Binder mutations against a gammaproteobacterial acyltransferase

The target, an acyltransferase from Gammaproteobacteria: MSVKPVAIQHLIFKHRENKVSLVKKIFQLWNKELKIGCSSTIDFRAFISRGGEVIVGEGCAIRAGTQLLPSNGHIKIGNNVSINQYCIINGHGGVDIGNDVMIAAYSCFYSFNHGVVLNTIPMKNQPLEKKGIKIKNDVWIGAHSVILDGVTINDGAVVAAGAVVTKDVPENAIVAGVPAKILKYRVG

The starting design, a 67-residue minibinder: SPEDEAIQREVQAVFDEHAGDDPRLKEKLRRVVENLPNMEAVGRILDEMSDDELEKLSRLVELYRNR

Backbone model:
């Protein structure tokens, strides 16, 4: 494995940095409701729809294939958050994510539900419930997990891969399964 | 959609007014606007651009955003 001269490595770094910065600017050109910190990045293969406020703080990475869909609600993301590949975040009832959060690949956030009242109105035409989703700080969301409407995931919690979270997760709890249950608490 | 097409037309007009006369750059800029909001397609066009072309596109994007 050869070591590239320092001057060549510097030029390669500058080129990549220019493209990364430009991609972010083009996302913002297309979506005036998108605010994103200068140190945060969006992969060009991500998708951020219009129709609601999307706020991303500093030190964040939004990776390939991820869709941020405010859906006439909002998506607000704090600092030092990584959203890995192919996540879907629907902000219809609002999705608020704090700081120092890791969201592993293929995780889904659905901040809404259709009504399921047995009556003459088809479920697709029943009013939506839109309680929202809150992810606090220092949270790890494992790959392929599903976070349902109305859930709060408290500071320090861990959601194991493949879990379907239907109820609030207490501070420092580790939850797993379908539906997710508390396995244990993190220890010092 | 009609809103998407309106944005594309507005962006294209700013780019046409300020891009200068380099036909290769102008072709790449047209392709960028034509493909919005498909950022995967746009991103591949950016891979074809030199650092100088990327810098010029960046200034054009800022001109549009500051209107």
């Amino acid at each position: 494995m050869s070591v590239k001269p320092v001057a060549i490595q510097h030029l390669i770094f500058k080129h990549r940095e220019n493209k990364v910065s430009l991609v972010k600017k083009i996302f913002q050109l297309w979506n005036k409701e998108l605010k994103i910190g200068c140190s945060s990045t969006i992969d060009f293969r991500a998708f951020i729809s219009r129709g609601g406020e999307v706020i991303v703080g500093e030190g964040c990475a939004i990776r390939a294939g991820t869709q941020l869909l405010p859906s006439n609600g909002h998506i607000k993301i704090g600092n030092n958050v990584s959203i890995n590949q192919y996540c879907i975040i629907n902000g219809h009832g609002g999705v608020d994510i704090g700081n120092d959060v890791m969201i592993a690949a293929y995780s889904c956030f659905y901040s809404f539900n259709h009504g399921v009242v047995l009556n003459t109105i088809p479920m697709k035409n029943q009013p939506l419930e839109k309680k929202g989703i809150k992810i606090k700080n220092d949270v790890w969301i494992g790959a392929h997990s599903v976070i349902l409407d109305g859930v709060t995931i408290n500071d320090g919690a861990v959601v194991a891969a493949g879990a379907v979270v239907t109820k609030d997760v207490p501070e420092n709890a580790i939850v797993a399964g379908v539906p997710a249950k508390i396995l244990k608490y993190r220890v010092g | 959609s009609p809103e998407d097409e309106a944005i594309q037309r507005e962006v294209q007009a700013v780019f046409d007014e300020h891009a200068g006369d380099d036909p290769r750059l102008k072709e790449k800029l047209r392709r960028v606007v034509e493909n919005l909001p498909n950022m995967e397609a746009v991103g591949r066009i950016l891979d074809e651009m030199s650092d100088d072309e990327l810098e010029k596109l960046s200034r054009l994007v800022e001109l549009y955003r500051n209107r």

Every structure and every effect on binding described here comes from calculation, not from experiment.

What do I7E and E40V do to the starting binder?

Prediction: The pair is expected to help, and the result becomes the template, the best design so far. Glu7 keeps isoleucine's contact with target Trp30 and adds a salt bridge to target Arg50, which binder Glu3 gives up. Val40 still touches target Arg45 but loses glutamate's packing and backbone hydrogen bond with Phe44. Either mutation could account for the gain.

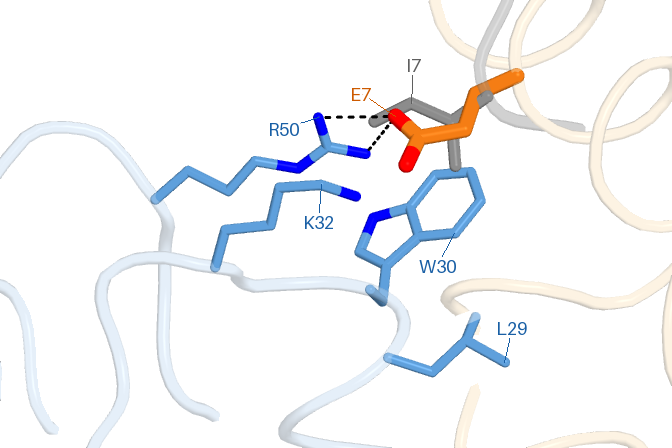
I7E near target Trp30 and Arg50, with the old side chain gray, the new one orange and target residues blue. Each close-up shows one of several predicted models, with close polar atoms joined by dashes; the text follows the consensus of the predictions, so the two can differ.

How does the template take L36F with E62Q?

Prediction: Predicted affinity falls sharply, so neither is kept. In the binder's loop, Phe36 adds target Ile26 to leucine's contact with Trp30. In helix 4, however, neutral Gln62 barely reaches target Lys25, and the loss of glutamate's salt bridge there may be the larger cost.

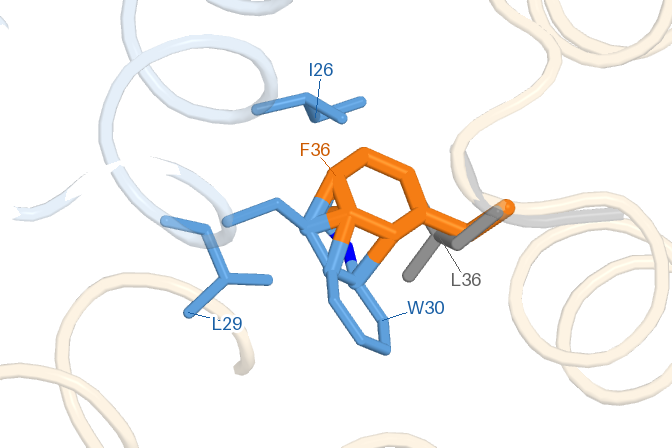
L36F beside target Ile26, Leu29 and Trp30.

What about S58R and E62I, both in helix 4?

Prediction: The calculation strongly disfavors them, and the template stands. Arg58 trades serine's hydrogen bond to target Lys25 for bonds to target Ser21 and the Asn18 backbone. Ile62 touches Lys25 but cannot form a salt bridge, so that lysine probably suffers from having a positive neighbor in place of a negative one.

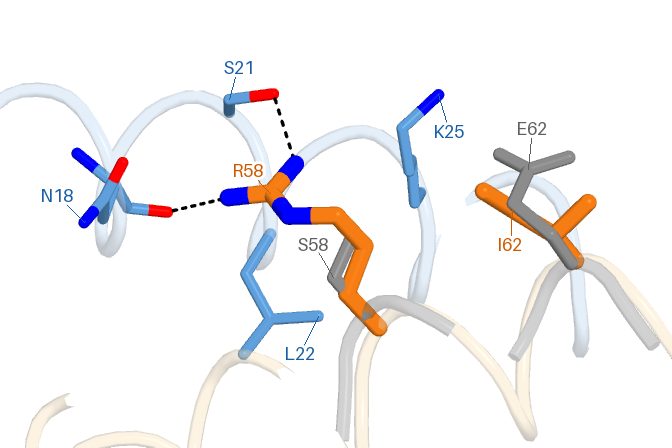
S58R and E62I with target Asn18, Ser21, Leu22 and Lys25.

What follows from G43N and R65M?

Prediction: They are predicted to improve binding, and both join the template. In helix 3, glycine offered target Lys19 only a backbone hydrogen bond; Asn43 bonds to that lysine and also rests on target Phe44, as binder Val40 now does too. Met65 keeps arginine's contacts with target Gln28 and Leu29, and shedding a positive charge may suit this lysine-rich helix. The two effects cannot be separated.

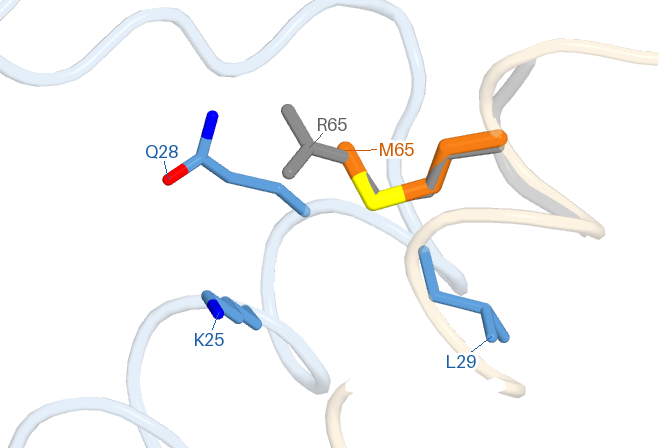
R65M next to target Lys25, Gln28 and Leu29.

What happens with L36H and V61M?

Prediction: This step is expected to hurt badly and is dropped. His36 meets target Trp30 as leucine did, and Met61 adds target Ile26 to valine's contacts with Lys25 and Leu29. Yet binder Asp4 and Gln8 leave Trp30, and binder Met39 leaves target Val23, suggesting that the new side chains unsettle the surrounding fit.

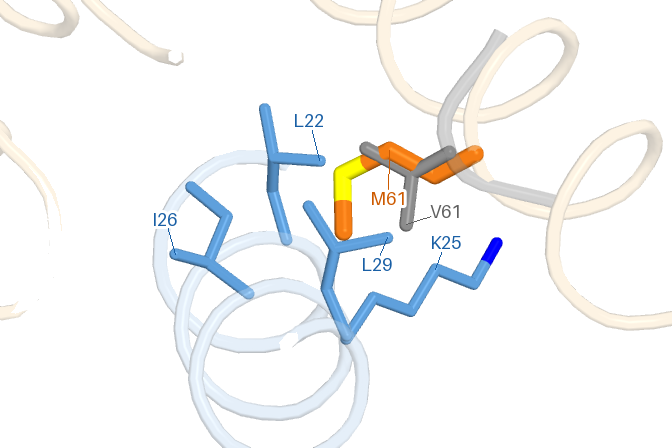
V61M among target Leu22, Lys25, Ile26 and Leu29.

How do two aromatics, V42F and N43W, fare in helix 3?

Prediction: Predicted affinity falls, leaving the template unchanged. Where valine only grazed target Ile26, Phe42 covers Leu22, Val23 and Ile26. Trp43 lies against target Lys19, Val23 and Phe44 but lacks asparagine's hydrogen bond. Binder Leu46 loses target Ile26, so the rings may partly displace existing packing.

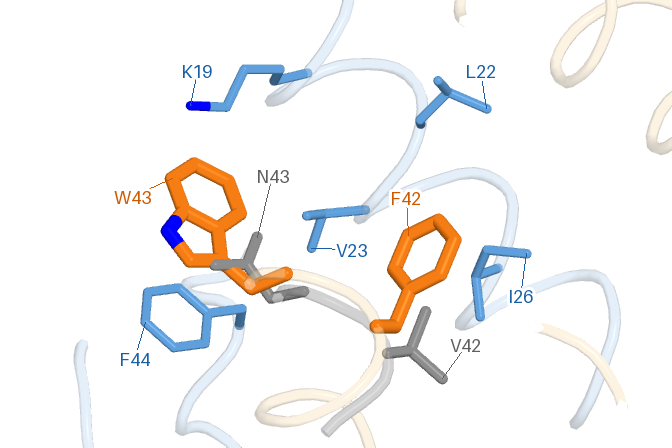
N43W and V42F against target Lys19, Leu22, Val23, Ile26 and Phe44.

What is the effect of V11I with E62D?

Prediction: Computed binding is about the same, and the template stays. Ile11 in helix 1 reaches target Leu29 and Trp30, whereas valine only brushed Leu29. Asp62, though shorter than glutamate, preserves the salt bridge to target Lys25, hinting that charge matters more than length here.

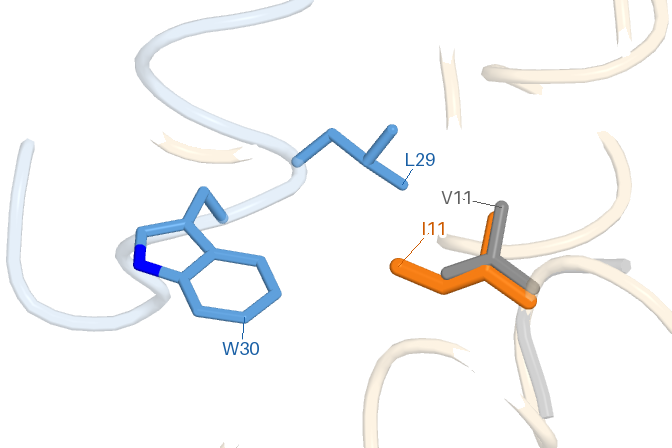
V11I near target Leu29 and Trp30.

And L36Q together with M65L?

Prediction: The pair is disfavored by the calculation and set aside. Gln36 extends leucine's Trp30 contact to target Leu29 and Ile26, hydrogen bonding to the latter's backbone. But binder Asp4, Glu7 and Gln8 all lose Trp30, and Leu65 holds only target Gln28, giving up Leu29. Those losses plausibly outweigh the new bond.

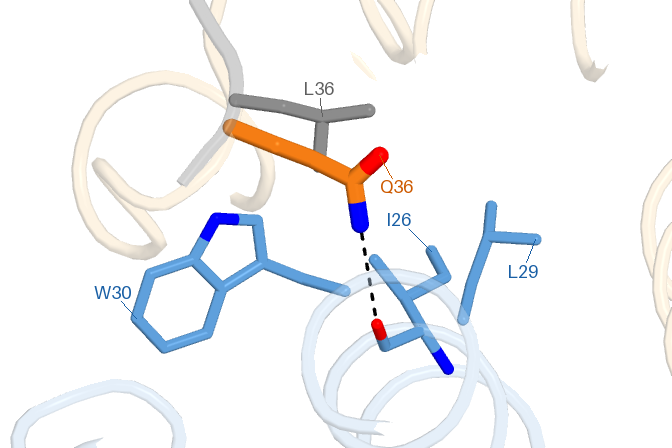
L36Q alongside target Ile26, Leu29 and Trp30.

Where do E62R and M65F lead?

Prediction: They are predicted to impair binding severely, and neither is adopted. Phe65 touches target Gln28 and Leu29, as methionine did. Arg62 replaces the salt bridge to target Lys25 with a like charge close by, making repulsion the likelier culprit.

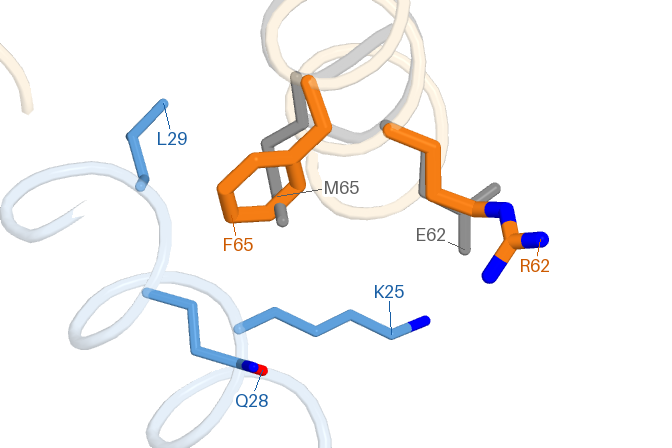
M65F and E62R facing target Lys25, Gln28 and Leu29.

What if M39L and N43L place two leucines in helix 3?

Prediction: Predicted affinity drops steeply, so the template is retained. Met39 spanned target Val23, Ile26 and Phe27; Leu39 keeps only Phe27 of these, meeting Trp30 and Phe47 instead. Leu43 cannot hydrogen bond to target Lys19 and hardly touches Phe44. The whole binder shifts, and its Glu7 loses target Trp30 and Arg50. Branched leucine may fit poorly where flexible methionine lay.

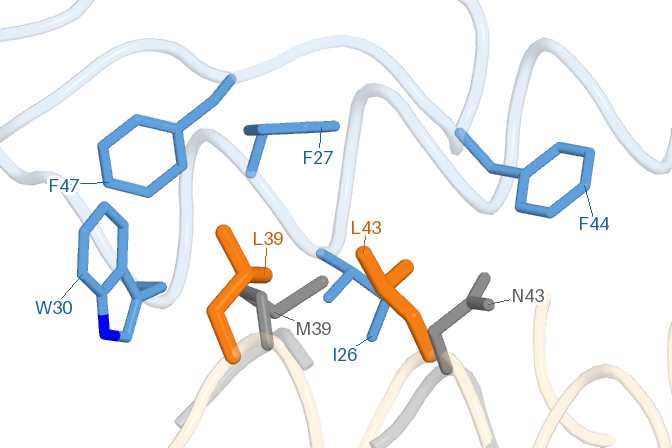
M39L and N43L near target Ile26, Phe27, Trp30, Phe44 and Phe47, with the old binder laid onto the new pose.

What comes of Q8R and M39P?

Prediction: The calculation heavily disfavors this step, and it is discarded. Arg8 lies on target Trp30 as glutamine did, though it brings positive charge to an already basic surface. Pro39 retains target Phe27 but leaves Val23 and Ile26, probably sacrificing useful hydrophobic burial.

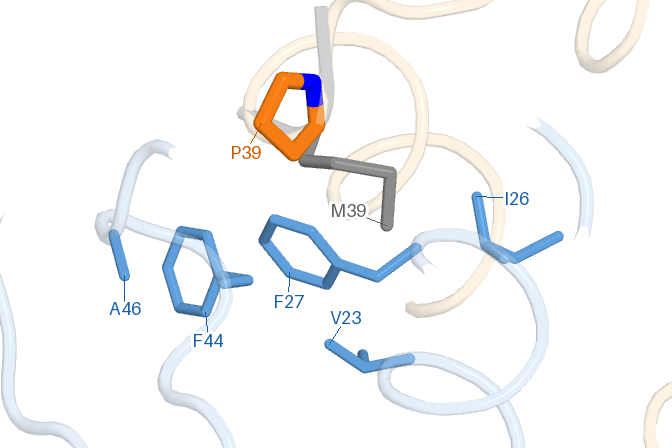
M39P with target Val23, Ile26, Phe27, Phe44 and Ala46.

How does the binder respond to F15L and L57Q?

Prediction: These are expected to hurt a great deal and are not kept. Phe15 scarcely touched target Leu29, and Leu15 has no lasting target contact. Gln57 still meets target Leu22, but sets a polar amide against a hydrophobic side chain, while binder Leu54 slips from Leu22 to Asn18. Both mutations might also loosen the binder's own core, which these contacts cannot show.

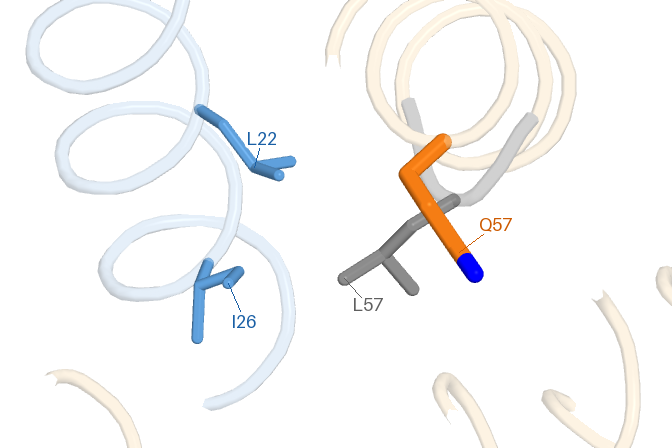
L57Q beside target Leu22 and Ile26.

What does pairing L46A with S58L do?

Prediction: Predicted affinity declines, and the template carries on. Leu46 covered target Lys19, Leu22 and Ile26, whereas alanine only skims the first two. Leu58 touches target Asn18, Ser21, Leu22 and Lys25 but forfeits serine's hydrogen bond. This broader contact apparently fails to repay the losses.

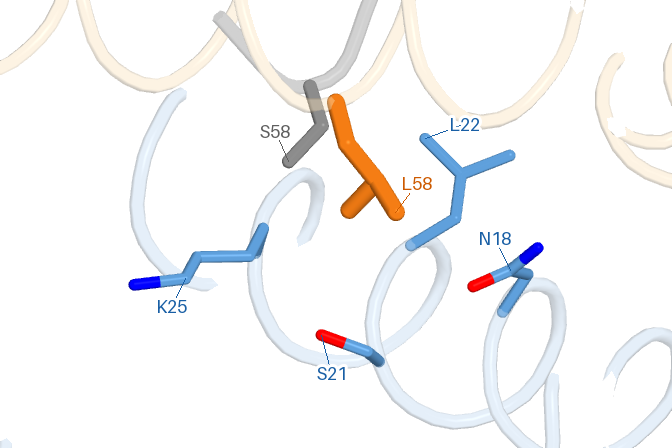
S58L against target Asn18, Ser21, Leu22 and Lys25.

What about two shorter side chains, E7D and M39A?

Prediction: Together they are predicted to impair binding, so both are left behind. Asp7 preserves glutamate's contact with target Trp30 and its salt bridge to Arg50. Suspicion therefore falls on Ala39, which keeps target Phe27 but, like leucine and proline, misses Val23 and Ile26.

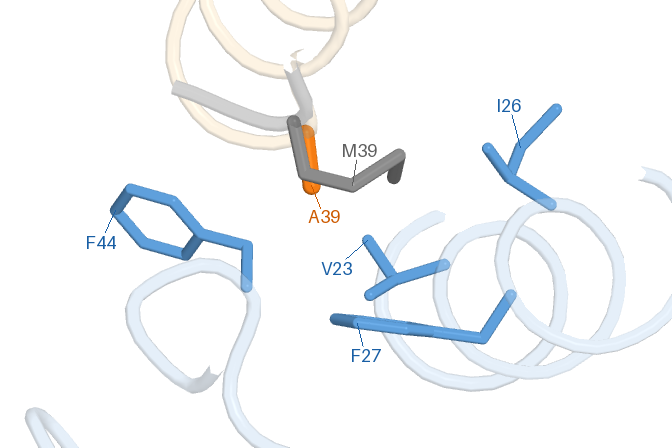
M39A near target Val23, Ile26, Phe27 and Phe44.

What happens when S58D accompanies E62R?

Prediction: The calculation finds little difference, and the template is unchanged. Arg62 again puts a positive charge near target Lys25, but Asp58 turns serine's hydrogen bond into a salt bridge with that lysine and touches target Leu22. Given the steep predicted drop for E62R with M65F, this suggests that an acid one helical turn away can stand in for Glu62.

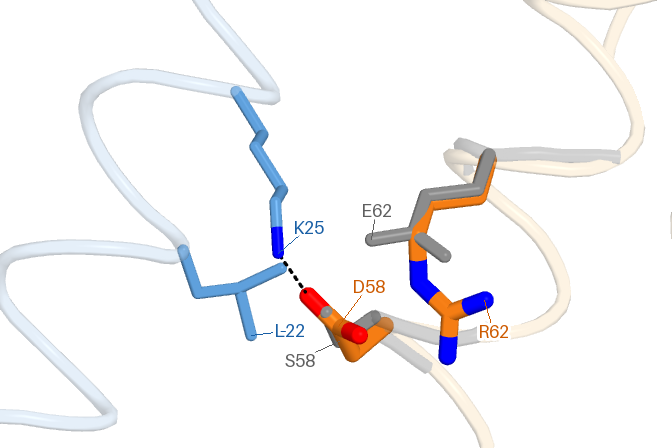
S58D and E62R around target Leu22 and Lys25.

How do Q8F and P37K fare?

Prediction: They are expected to hurt and are not carried forward. Both new side chains contact target Trp30, as the old ones did, but binder Glu7 and Leu36 lose it. Replacing rigid proline may loosen the loop, although the contacts give no clear explanation.

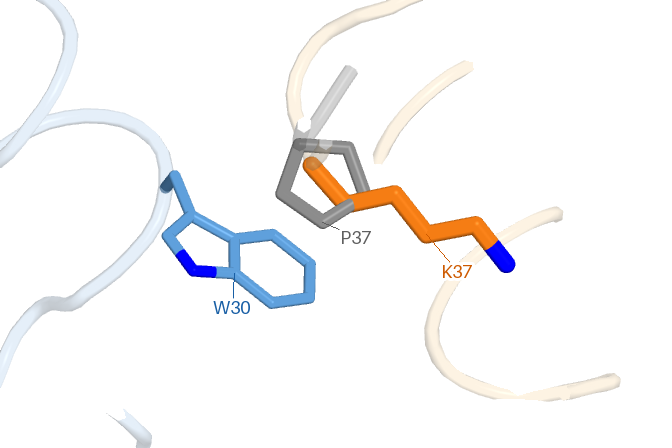
P37K next to target Trp30.

The best design overall carries I7E, E40V, G43N and R65M. Its predicted binding is far better than the starting design's, and its interface is modelled with confidence.

Its sequence: SPEDEAEQREVQAVFDEHAGDDPRLKEKLRRVVENLPNMVAVNRILDEMSDDELEKLSRLVELYMNR

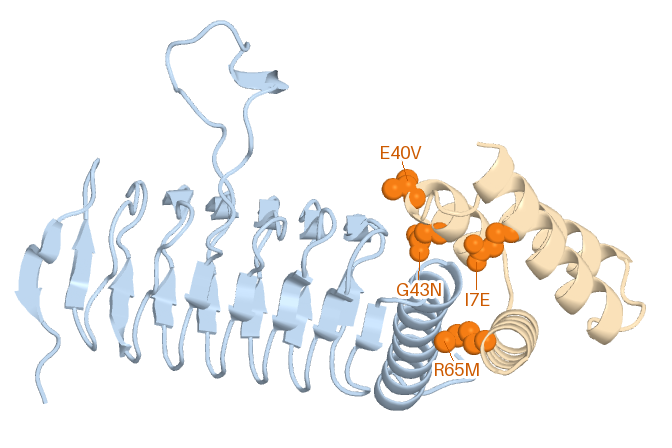
The final complex, with the target pale blue, the binder pale orange and side chains that differ from the start as orange spheres.

What, then, does this target want from a binder? Since mutations came in pairs, single-position preferences are inferences. The predictions favor hydrophobic cover along the target helix: binder Met39 over Val23, Ile26 and Phe27, leucines at binder positions 46, 54 and 57 around Leu22, and binder Val61, Tyr64 and Met65 on Leu29. Target Trp30 is best surrounded by binder Asp4, Glu7, Gln8, Leu36 and Pro37, while binder Val40 and Asn43 rest on target Phe44.

The calculation also favors partners for the target's basic residues: an acid at binder position 7 for Arg50, Asn43 and Asp47 for Lys19, Asp51 for His15, and an acid at 62, or alternatively 58, for Lys25. It argues against leaving Lys25 without an acid, replacing binder Met39 or Leu36, shrinking Leu46 or making Leu57 polar, and against bulk that gains contacts at the expense of existing ones.